# A nanobody against ribosomal protein bL21

The starting design is a 119-residue nanobody directed at bL21, a protein of the bacterial large ribosomal subunit. Every structure and binding change described here is predicted by computer, not measured.

Target sequence: MYAVVVTGGKQYKVTEGDVLFVEKLDAEVDAAIELDNVLAISKDNGEFVVGKPVVEGAKVTAKVLKQGKAKKVVVFKYKPKKHYRKKQGHRQPYTKIQIEKINA

Starting nanobody: EVQLLESGGGLVQPGGSLRLSCAASGRSISVASLAWFRQAPGKERELVSEIIHNDKTKYADSVKGRFTISRDNSKNTLYLQMNSLKPEDTAVYYCNARYIRLSGTDDYWGQGTLVTVSS

Modelled complex:
Amino acid sequence: MYAVVVTGGKQYKVTEGDVLFVEKLDAEVDAAIELDNVLAISKDNGEFVVGKPVVEGAKVTAKVLKQGKAKKVVVFKYKPKKHYRKKQGHRQPYTKIQIEKINA
Amino acid sequence: EVQLLESGGGLVQPGGSLRLSCAASGRSISVASLAWFRQAPGKERELVSEIIHNDKTKYADSVKGRFTISRDNSKNTLYLQMNSLKPEDTAVYYCNARYIRLSGTDDYWGQGTLVTVSS
Repeated sequence: MYAVVVTGGKQYKVTEGDVLFVEKLDAEVDAAIELDNVLAISKDNGEFVVGKPVVEGAKVTAKVLKQGKAKKVVVFKYKPKKHYRKKQGHRQPYTKIQIEKINA
Repeated sequence: EVQLLESGGGLVQPGGSLRLSCAASGRSISVASLAWFRQAPGKERELVSEIIHNDKTKYADSVKGRFTISRDNSKNTLYLQMNSLKPEDTAVYYCNARYIRLSGTDDYWGQGTLVTVSS
């Protein structure tokens, strides 16, 4: 069984146990997270449920495994009318989640 | 939508016990992060206890060992058992339910129930 979900403008095929790295959520480790844009569900019996645009009543639940930050990124910016150089270290916050349950 | 209804508050003597209940309707609490907050007169609202979907709990230091948070998903109800009550526990107690989605958080509050601990 898998679900197709949208987050951050991208589609993901997820199954129970899959690990995803998403934009930082304000949640404690072990808190439940709902994936709210379920576009389709493929069941083990071969049935394929497609949303209009989302599958209503579908629930994909995950739990928070970790709150973290990505590795440091160095960024240069240049402005045409004004010489502007900016070098900065920048770590993107993320939340590591694991898919617990897919309900259709 | 989700509605939360607290009950069980009242007047109690120091050293006494009360059990607060928070009945939820409109949505299952099974995946929610649930909490009790309290606000004493002239003070800021503070977290008392929290329980998440896997029953992991957290307590404010001032209530550890005296208060126990629990829930019954089949009754869609959150509880707070308060033992060895002290005058400083006097406050309005609020039930809170948070539903965390990738697109945002739905945060619901009850109206509160008054607990007065006094001789």

Residues are numbered sequentially along each chain, not by an antibody scheme.

The nanobody sits on an acidic stretch of the target. In CDR3, Ile100 and Leu102 form backbone hydrogen bonds with target Glu34, while Arg98 and Arg101 make salt bridges to target Asp26 and Asp36. In CDR2, His53 reaches target Glu100, and Lys56 and Lys58 pair with target Asp30 and Glu28. Arg27 of CDR1 also meets target Glu34. Each design mutates the current lead, initially this nanobody.

## Across the three loops

S33I+N54E changes Ser33, which grazes target Ala31, and Asn54, which grazes target Asp30. The predicted outcome for engagement of the target is essentially no change, and the lead stays. Both new side chains remain peripheral. Binder Ile52 gains a backbone hydrogen bond to target Ala32, but Arg98 lets go of target Asp26, so gains and losses may cancel.

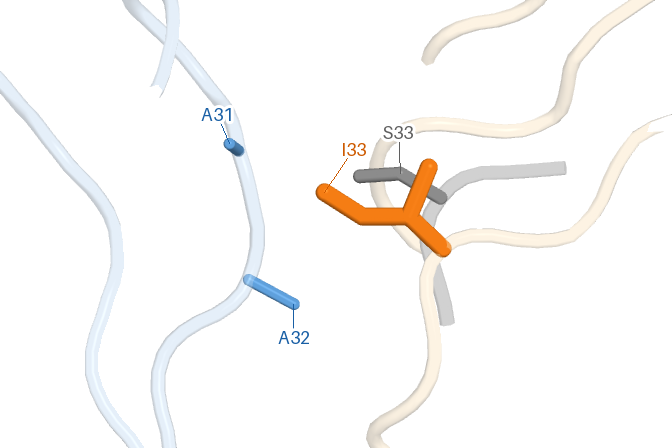
S33I beside target Ala31 and Ala32, with the old side chain gray, the new one orange and target residues blue. These views use one predicted model apiece and draw its polar contacts as dashes; the text counts only contacts that most of the models share.

S33R+R101N alters Ser33 again, along with Arg101, the partner of target Asp36. Predicted binding deteriorates, and the pair is dropped. The model cannot place this binder reliably, leaving no contacts to interpret. Losing the salt bridge is a plausible cause, but so is crowding by the long Arg33.

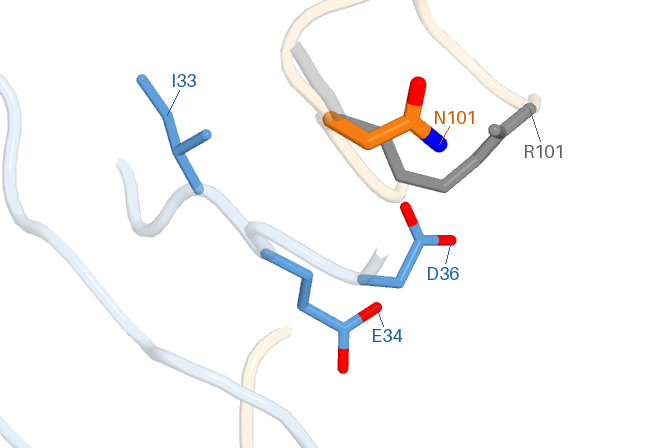
R101N with target Ile33, Glu34 and Asp36.

Y99R+I100Y replaces Tyr99, which has no lasting contact, and Ile100, which rests against target Ala27 and Ile33. The predicted direction for binding is upward, and this design becomes the current lead. Arg99 takes over the salt bridge to target Glu34 from Arg27. Tyr100 keeps the isoleucine's contacts, extends to target Asp26 and Ala31, and hydrogen-bonds to the Asp26 backbone. Better charge pairing and broader coverage could both contribute.

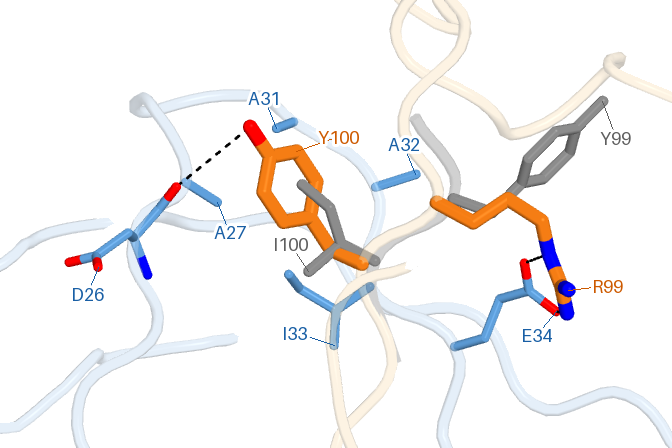
Y99R+I100Y with target Asp26, Ala27, Ala31, Ile33 and Glu34.

V31I+H53F enlarges Val31, now against target Glu34, and replaces His53, which touches target Ala32 and hydrogen-bonds to target Glu100. Modelled engagement shows no real change, so neither is kept. Ile31 adds target Thr61, and Phe53 spreads over target Ala31, Ala32, Lys63 and Glu100. Phenylalanine cannot make the hydrogen bond, which may offset the extra packing.

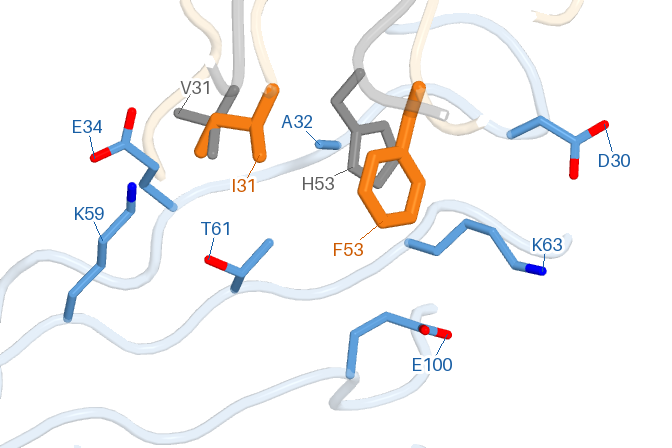
V31I+H53F with target Ala32, Glu34, Thr61, Lys63 and Glu100.

## CDR3 and the strand around target Glu34

K58S+Y100I changes Lys58, paired with target Glu28, and Tyr100, which spans target Asp26, Ala27, Ala31 and Ile33. Predicted binding deteriorates sharply, and the lead stays. Ser58 has no stable partner, and Ile100 falls short of target Asp26 and Ala31. Either loss could be responsible.

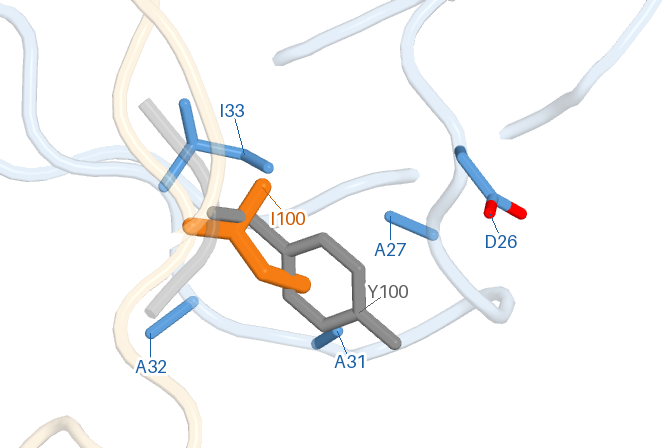
Y100I with target Asp26, Ala27, Ala31 and Ile33.

Y100L changes that same tyrosine alone. The computed direction is steeply downward, and the mutation is rejected. Leu100 retains the backbone bond to target Glu34 and touches target Ala27 and Ile33, but loses Asp26 and Ala31. Hydrophobicity alone seems insufficient here; the ring's reach probably matters.

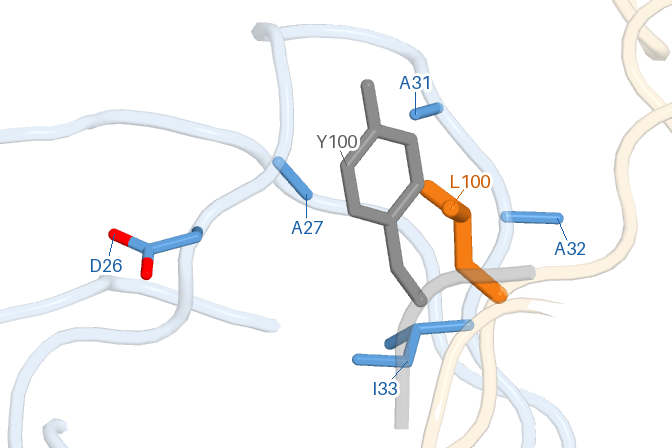
Y100L with target Asp26, Ala27, Ala31 and Ile33.

L102W enlarges Leu102, which nestles among target Thr7, Val22, Ile33 and Leu35. The predicted outcome is a loss, so leucine stays. Trp102 reaches target Leu25 and Ile97 but gives up Ile33. The bulky indole may fit this hollow less well, despite touching new residues.

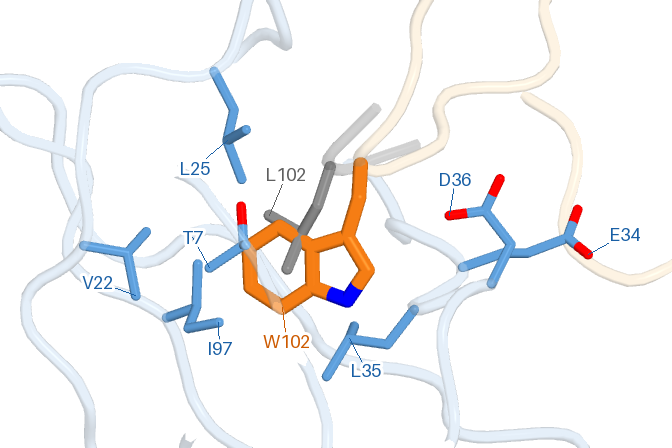
L102W with target Thr7, Val22, Leu25, Leu35 and Ile97.

N54S+Y100I changes Asn54, currently without a stable contact, and again removes the tyrosine beside target Asp26. Predicted binding remains comparable, and the lead is unchanged. Ser54 finds no partner and Ile100 again falls short, but binder Arg98 now holds target Asp26 through a salt bridge and a hydrogen bond to its backbone. That may compensate, suggesting that the cost of losing the ring depends on its surroundings.

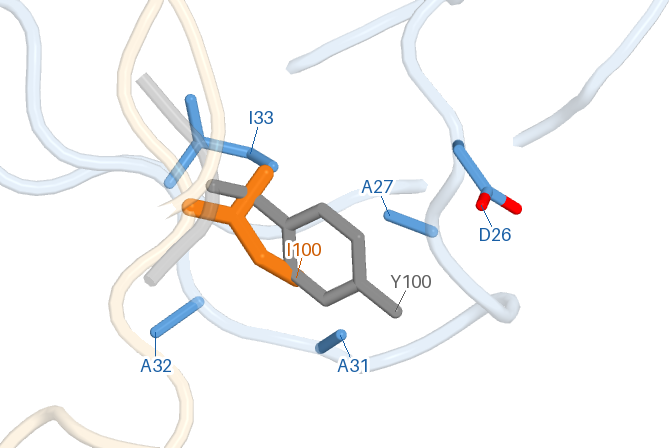
Y100I with target Asp26, Ala27, Ala31, Ala32 and Ile33.

R99F replaces the arginine paired with target Glu34. Computed binding moves downward, and Arg99 is retained. Phe99 makes no lasting contact, like the original tyrosine. Although binder Arg27 resumes its salt bridge to that glutamate, position 99 appears to be the more useful place for the charge.

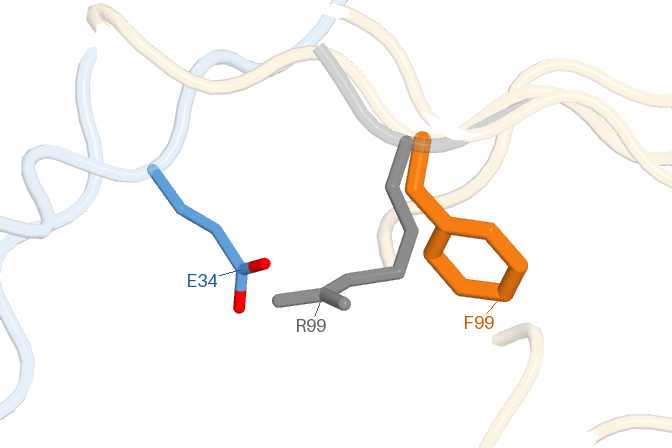
R99F with target Glu34.

L102R+S103T changes Leu102 in its largely nonpolar hollow and Ser103, which hydrogen-bonds to target Asp36. The modelled result is a loss, and both are discarded. Thr103 preserves that bond. Arg102 hydrogen-bonds to target Thr7 and the backbone of Glu23 and Lys24, but leaves Val22, Ile33 and Leu35. The new polar contacts probably fail to repay the lost hydrophobic packing, though the threonine's effect is not separated out.

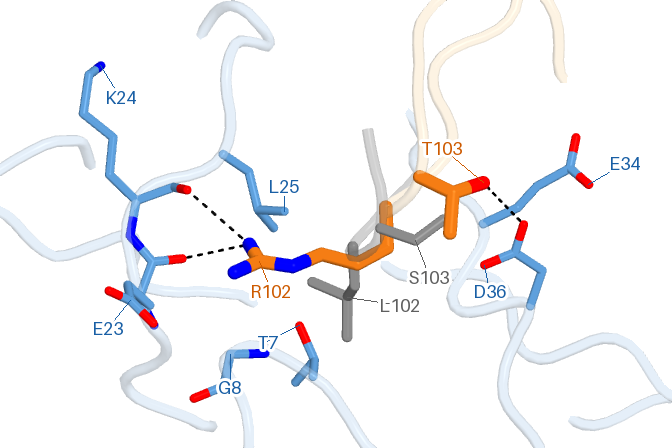
L102R+S103T with target Thr7, Glu23, Lys24, Leu25 and Asp36.

## CDR2 between target Asp30 and Glu100

H53Y replaces the histidine that touches target Ala32 and hydrogen-bonds to target Glu100. Predicted binding improves, making this the current lead. Tyr53 covers target Ala31, Ala32, Thr61, Lys63 and Glu100 while keeping the hydrogen bond. It seems to combine the broad packing of phenylalanine with the polar link of histidine.

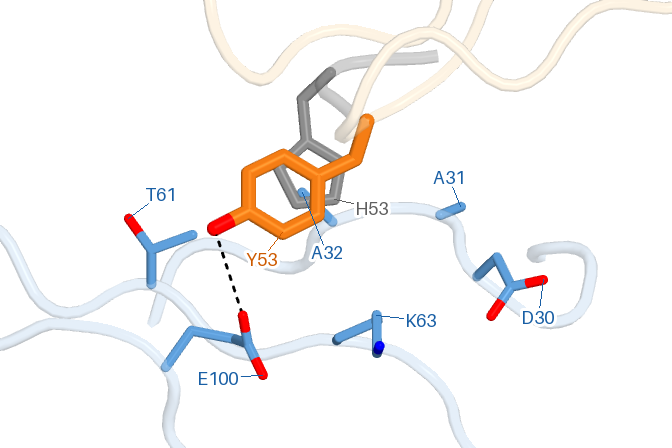
H53Y with target Ala31, Ala32, Thr61, Lys63 and Glu100.

N54S+R98K changes Asn54, now brushing target Lys63 and Glu100, and Arg98, which has no persistent contact in this lead. The computed direction is upward, and both mutations are carried forward. Ser54 settles against target Asp30 and binder Ile52 gains target Ala31, while binder Lys56 loses its salt bridge to target Asp30. Lys98 has no stable partner. These mixed shifts do not clearly explain the gain, and neither mutation can take sole credit.

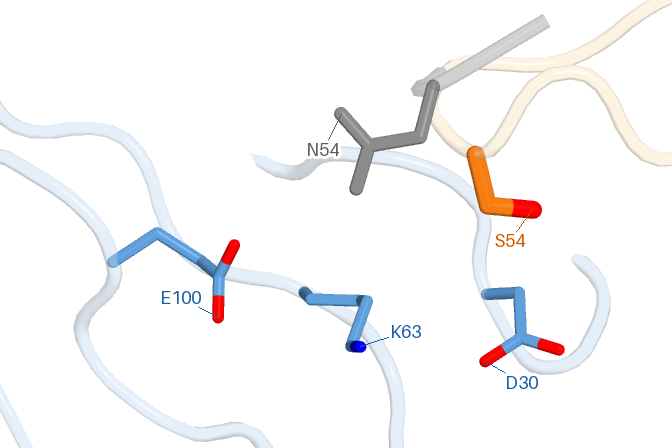
N54S with target Asp30, Lys63 and Glu100.

V31I+Y53R changes Val31, against target Glu34 and Thr61, and Tyr53, spread between target Ala31 and Glu100. The predicted outcome is a loss, so the lead stands. Ile31 keeps only target Glu34. Arg53 forms a salt bridge to target Glu100 but otherwise touches only Ala32. Charge pairing may be a poor substitute for the ring's coverage, though Ile31 could share the blame.

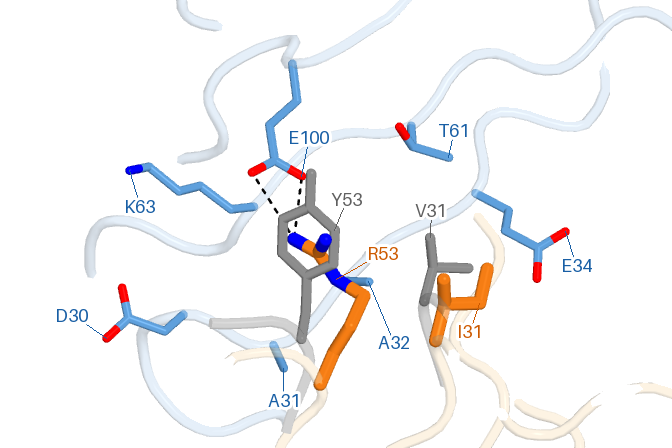
V31I+Y53R with target Ala31, Ala32, Glu34, Thr61, Lys63 and Glu100.

Y53R+L102K replaces the same tyrosine and Leu102, now against target Val22 and Leu35. Modelled binding deteriorates severely, and the design is set aside. No dependable binding arrangement emerges. Putting flexible, charged side chains at both packing sites plausibly undermines the interface.

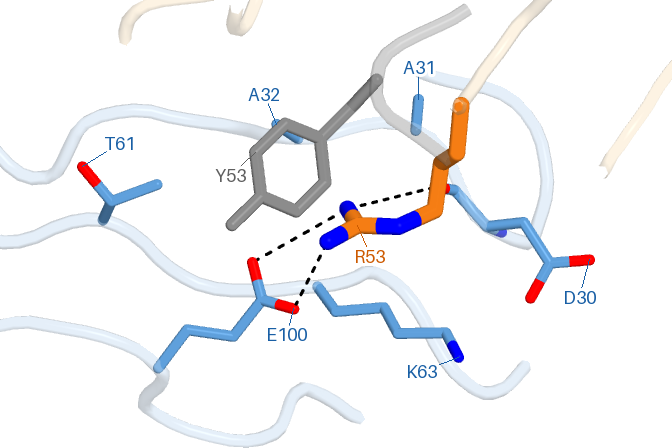
Y53R with target Ala31, Ala32, Thr61, Lys63 and Glu100.

Y53F+K56E removes the hydroxyl that bonds to target Glu100 and reverses the charge of Lys56, which lightly contacts target Val29 and Asp30. Predicted binding moves far downward, and neither is kept. Phe53 touches only target Ala32, while Glu56 lies near the like charge of target Asp30. Phenylalanine was tolerated earlier in place of histidine, so repulsion may be adding to the cost of the lost hydrogen bond.

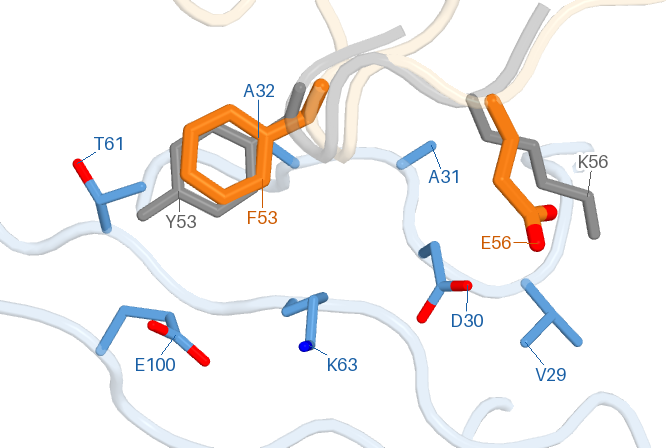
Y53F+K56E with target Val29, Asp30, Ala32 and Glu100.

Y53V+R101K shrinks the wide-reaching Tyr53 and swaps Arg101, the partner of target Asp36. The computed outcome is a large loss, and the lead stays. Val53 reaches only target Ala31 and Ala32. Lys101 lies against target Glu34 and Asp36 without a salt bridge, so preserving charge does not preserve the interaction. Both changes may contribute.

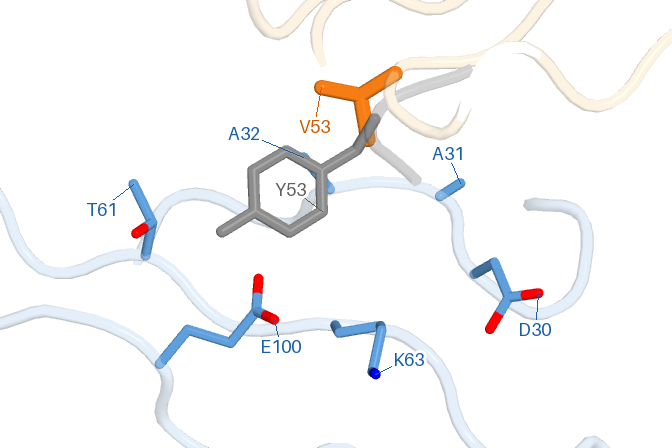
Y53V with target Ala31, Ala32, Thr61, Lys63 and Glu100.

## CDR3 beside target Asp26 and Asp36

Y100F removes the hydroxyl from Tyr100, which hydrogen-bonds to the backbone of target Asp26. Predicted binding remains comparable, and tyrosine is retained. Phe100 loses that bond but still rests against target Asp26, Ala27 and Ile33. Set beside the leucine result, this suggests that the ring matters more than its hydroxyl.

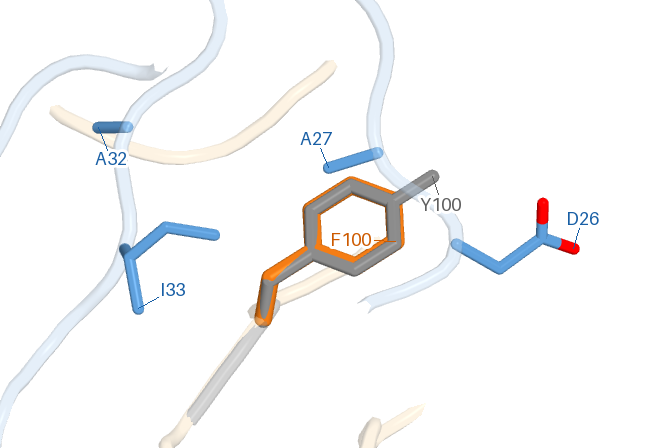
Y100F with target Asp26, Ala27 and Ile33.

R99K+R101D changes the arginines paired with target Glu34 and Asp36. The modelled direction is sharply downward, and both arginines stay. The binder's placement is too uncertain to read contacts from. Asp101 would probably repel target Asp36, though the lysine's share of the loss is unknown.

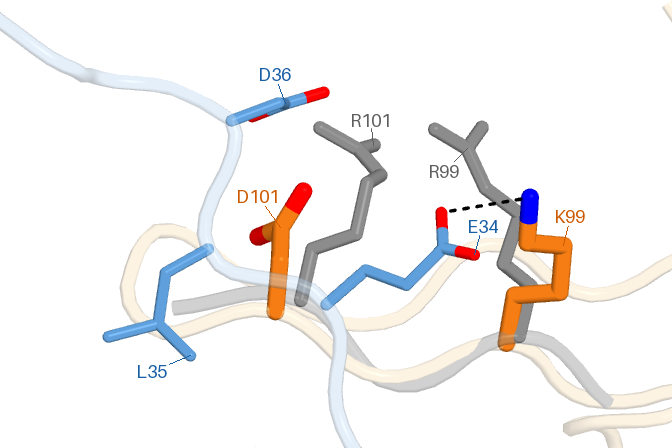
R99K+R101D with target Glu34, Leu35 and Asp36.

## What this target wants from a binder

The best design carries H53Y+N54S+R98K+Y99R+I100Y. It is predicted to bind far better than the start, with moderate confidence in the modelled interface.

Final nanobody: EVQLLESGGGLVQPGGSLRLSCAASGRSISVASLAWFRQAPGKERELVSEIIYSDKTKYADSVKGRFTISRDNSKNTLYLQMNSLKPEDTAVYYCNAKRYRLSGTDDYWGQGTLVTVSS

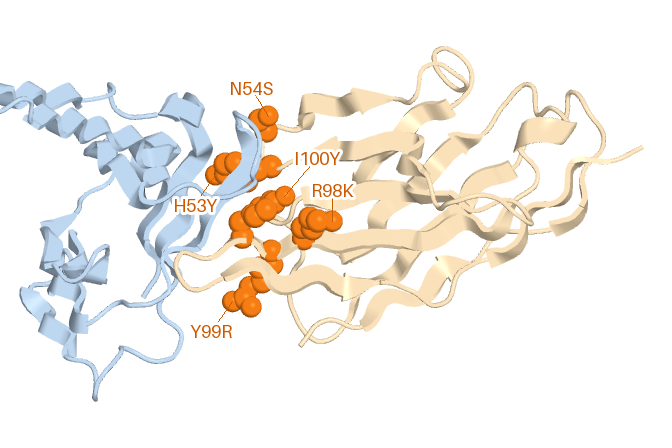
The final complex, with the target pale blue, the binder pale orange and side chains that differ from the start as orange spheres.

The predictions favor a CDR3 whose backbone pairs with target Glu34 through binder positions 100 and 102. Position 100 prefers an aromatic ring, tyrosine or phenylalanine, across target Asp26, Ala27 and Ile33. Position 102 suits leucine against target Val22 and Leu35. Arginines at 99 and 101 match target Glu34 and Asp36, with the evidence clearest at 99.

In CDR2, the predictions favor tyrosine at 53, covering the patch from target Ala31 to Lys63 and hydrogen-bonding to target Glu100. Binder Lys58 pairs with target Glu28, although its value is never isolated, and Ser54 and Lys98 are supported only together.

The predictions argue against aliphatic residues at 100, especially when nothing else holds target Asp26, and against tryptophan or charged residues at 102. Designs with valine or arginine at 53 also fare poorly, as do those placing acidic side chains beside target Asp30 or Asp36, though each of these comes with a second mutation.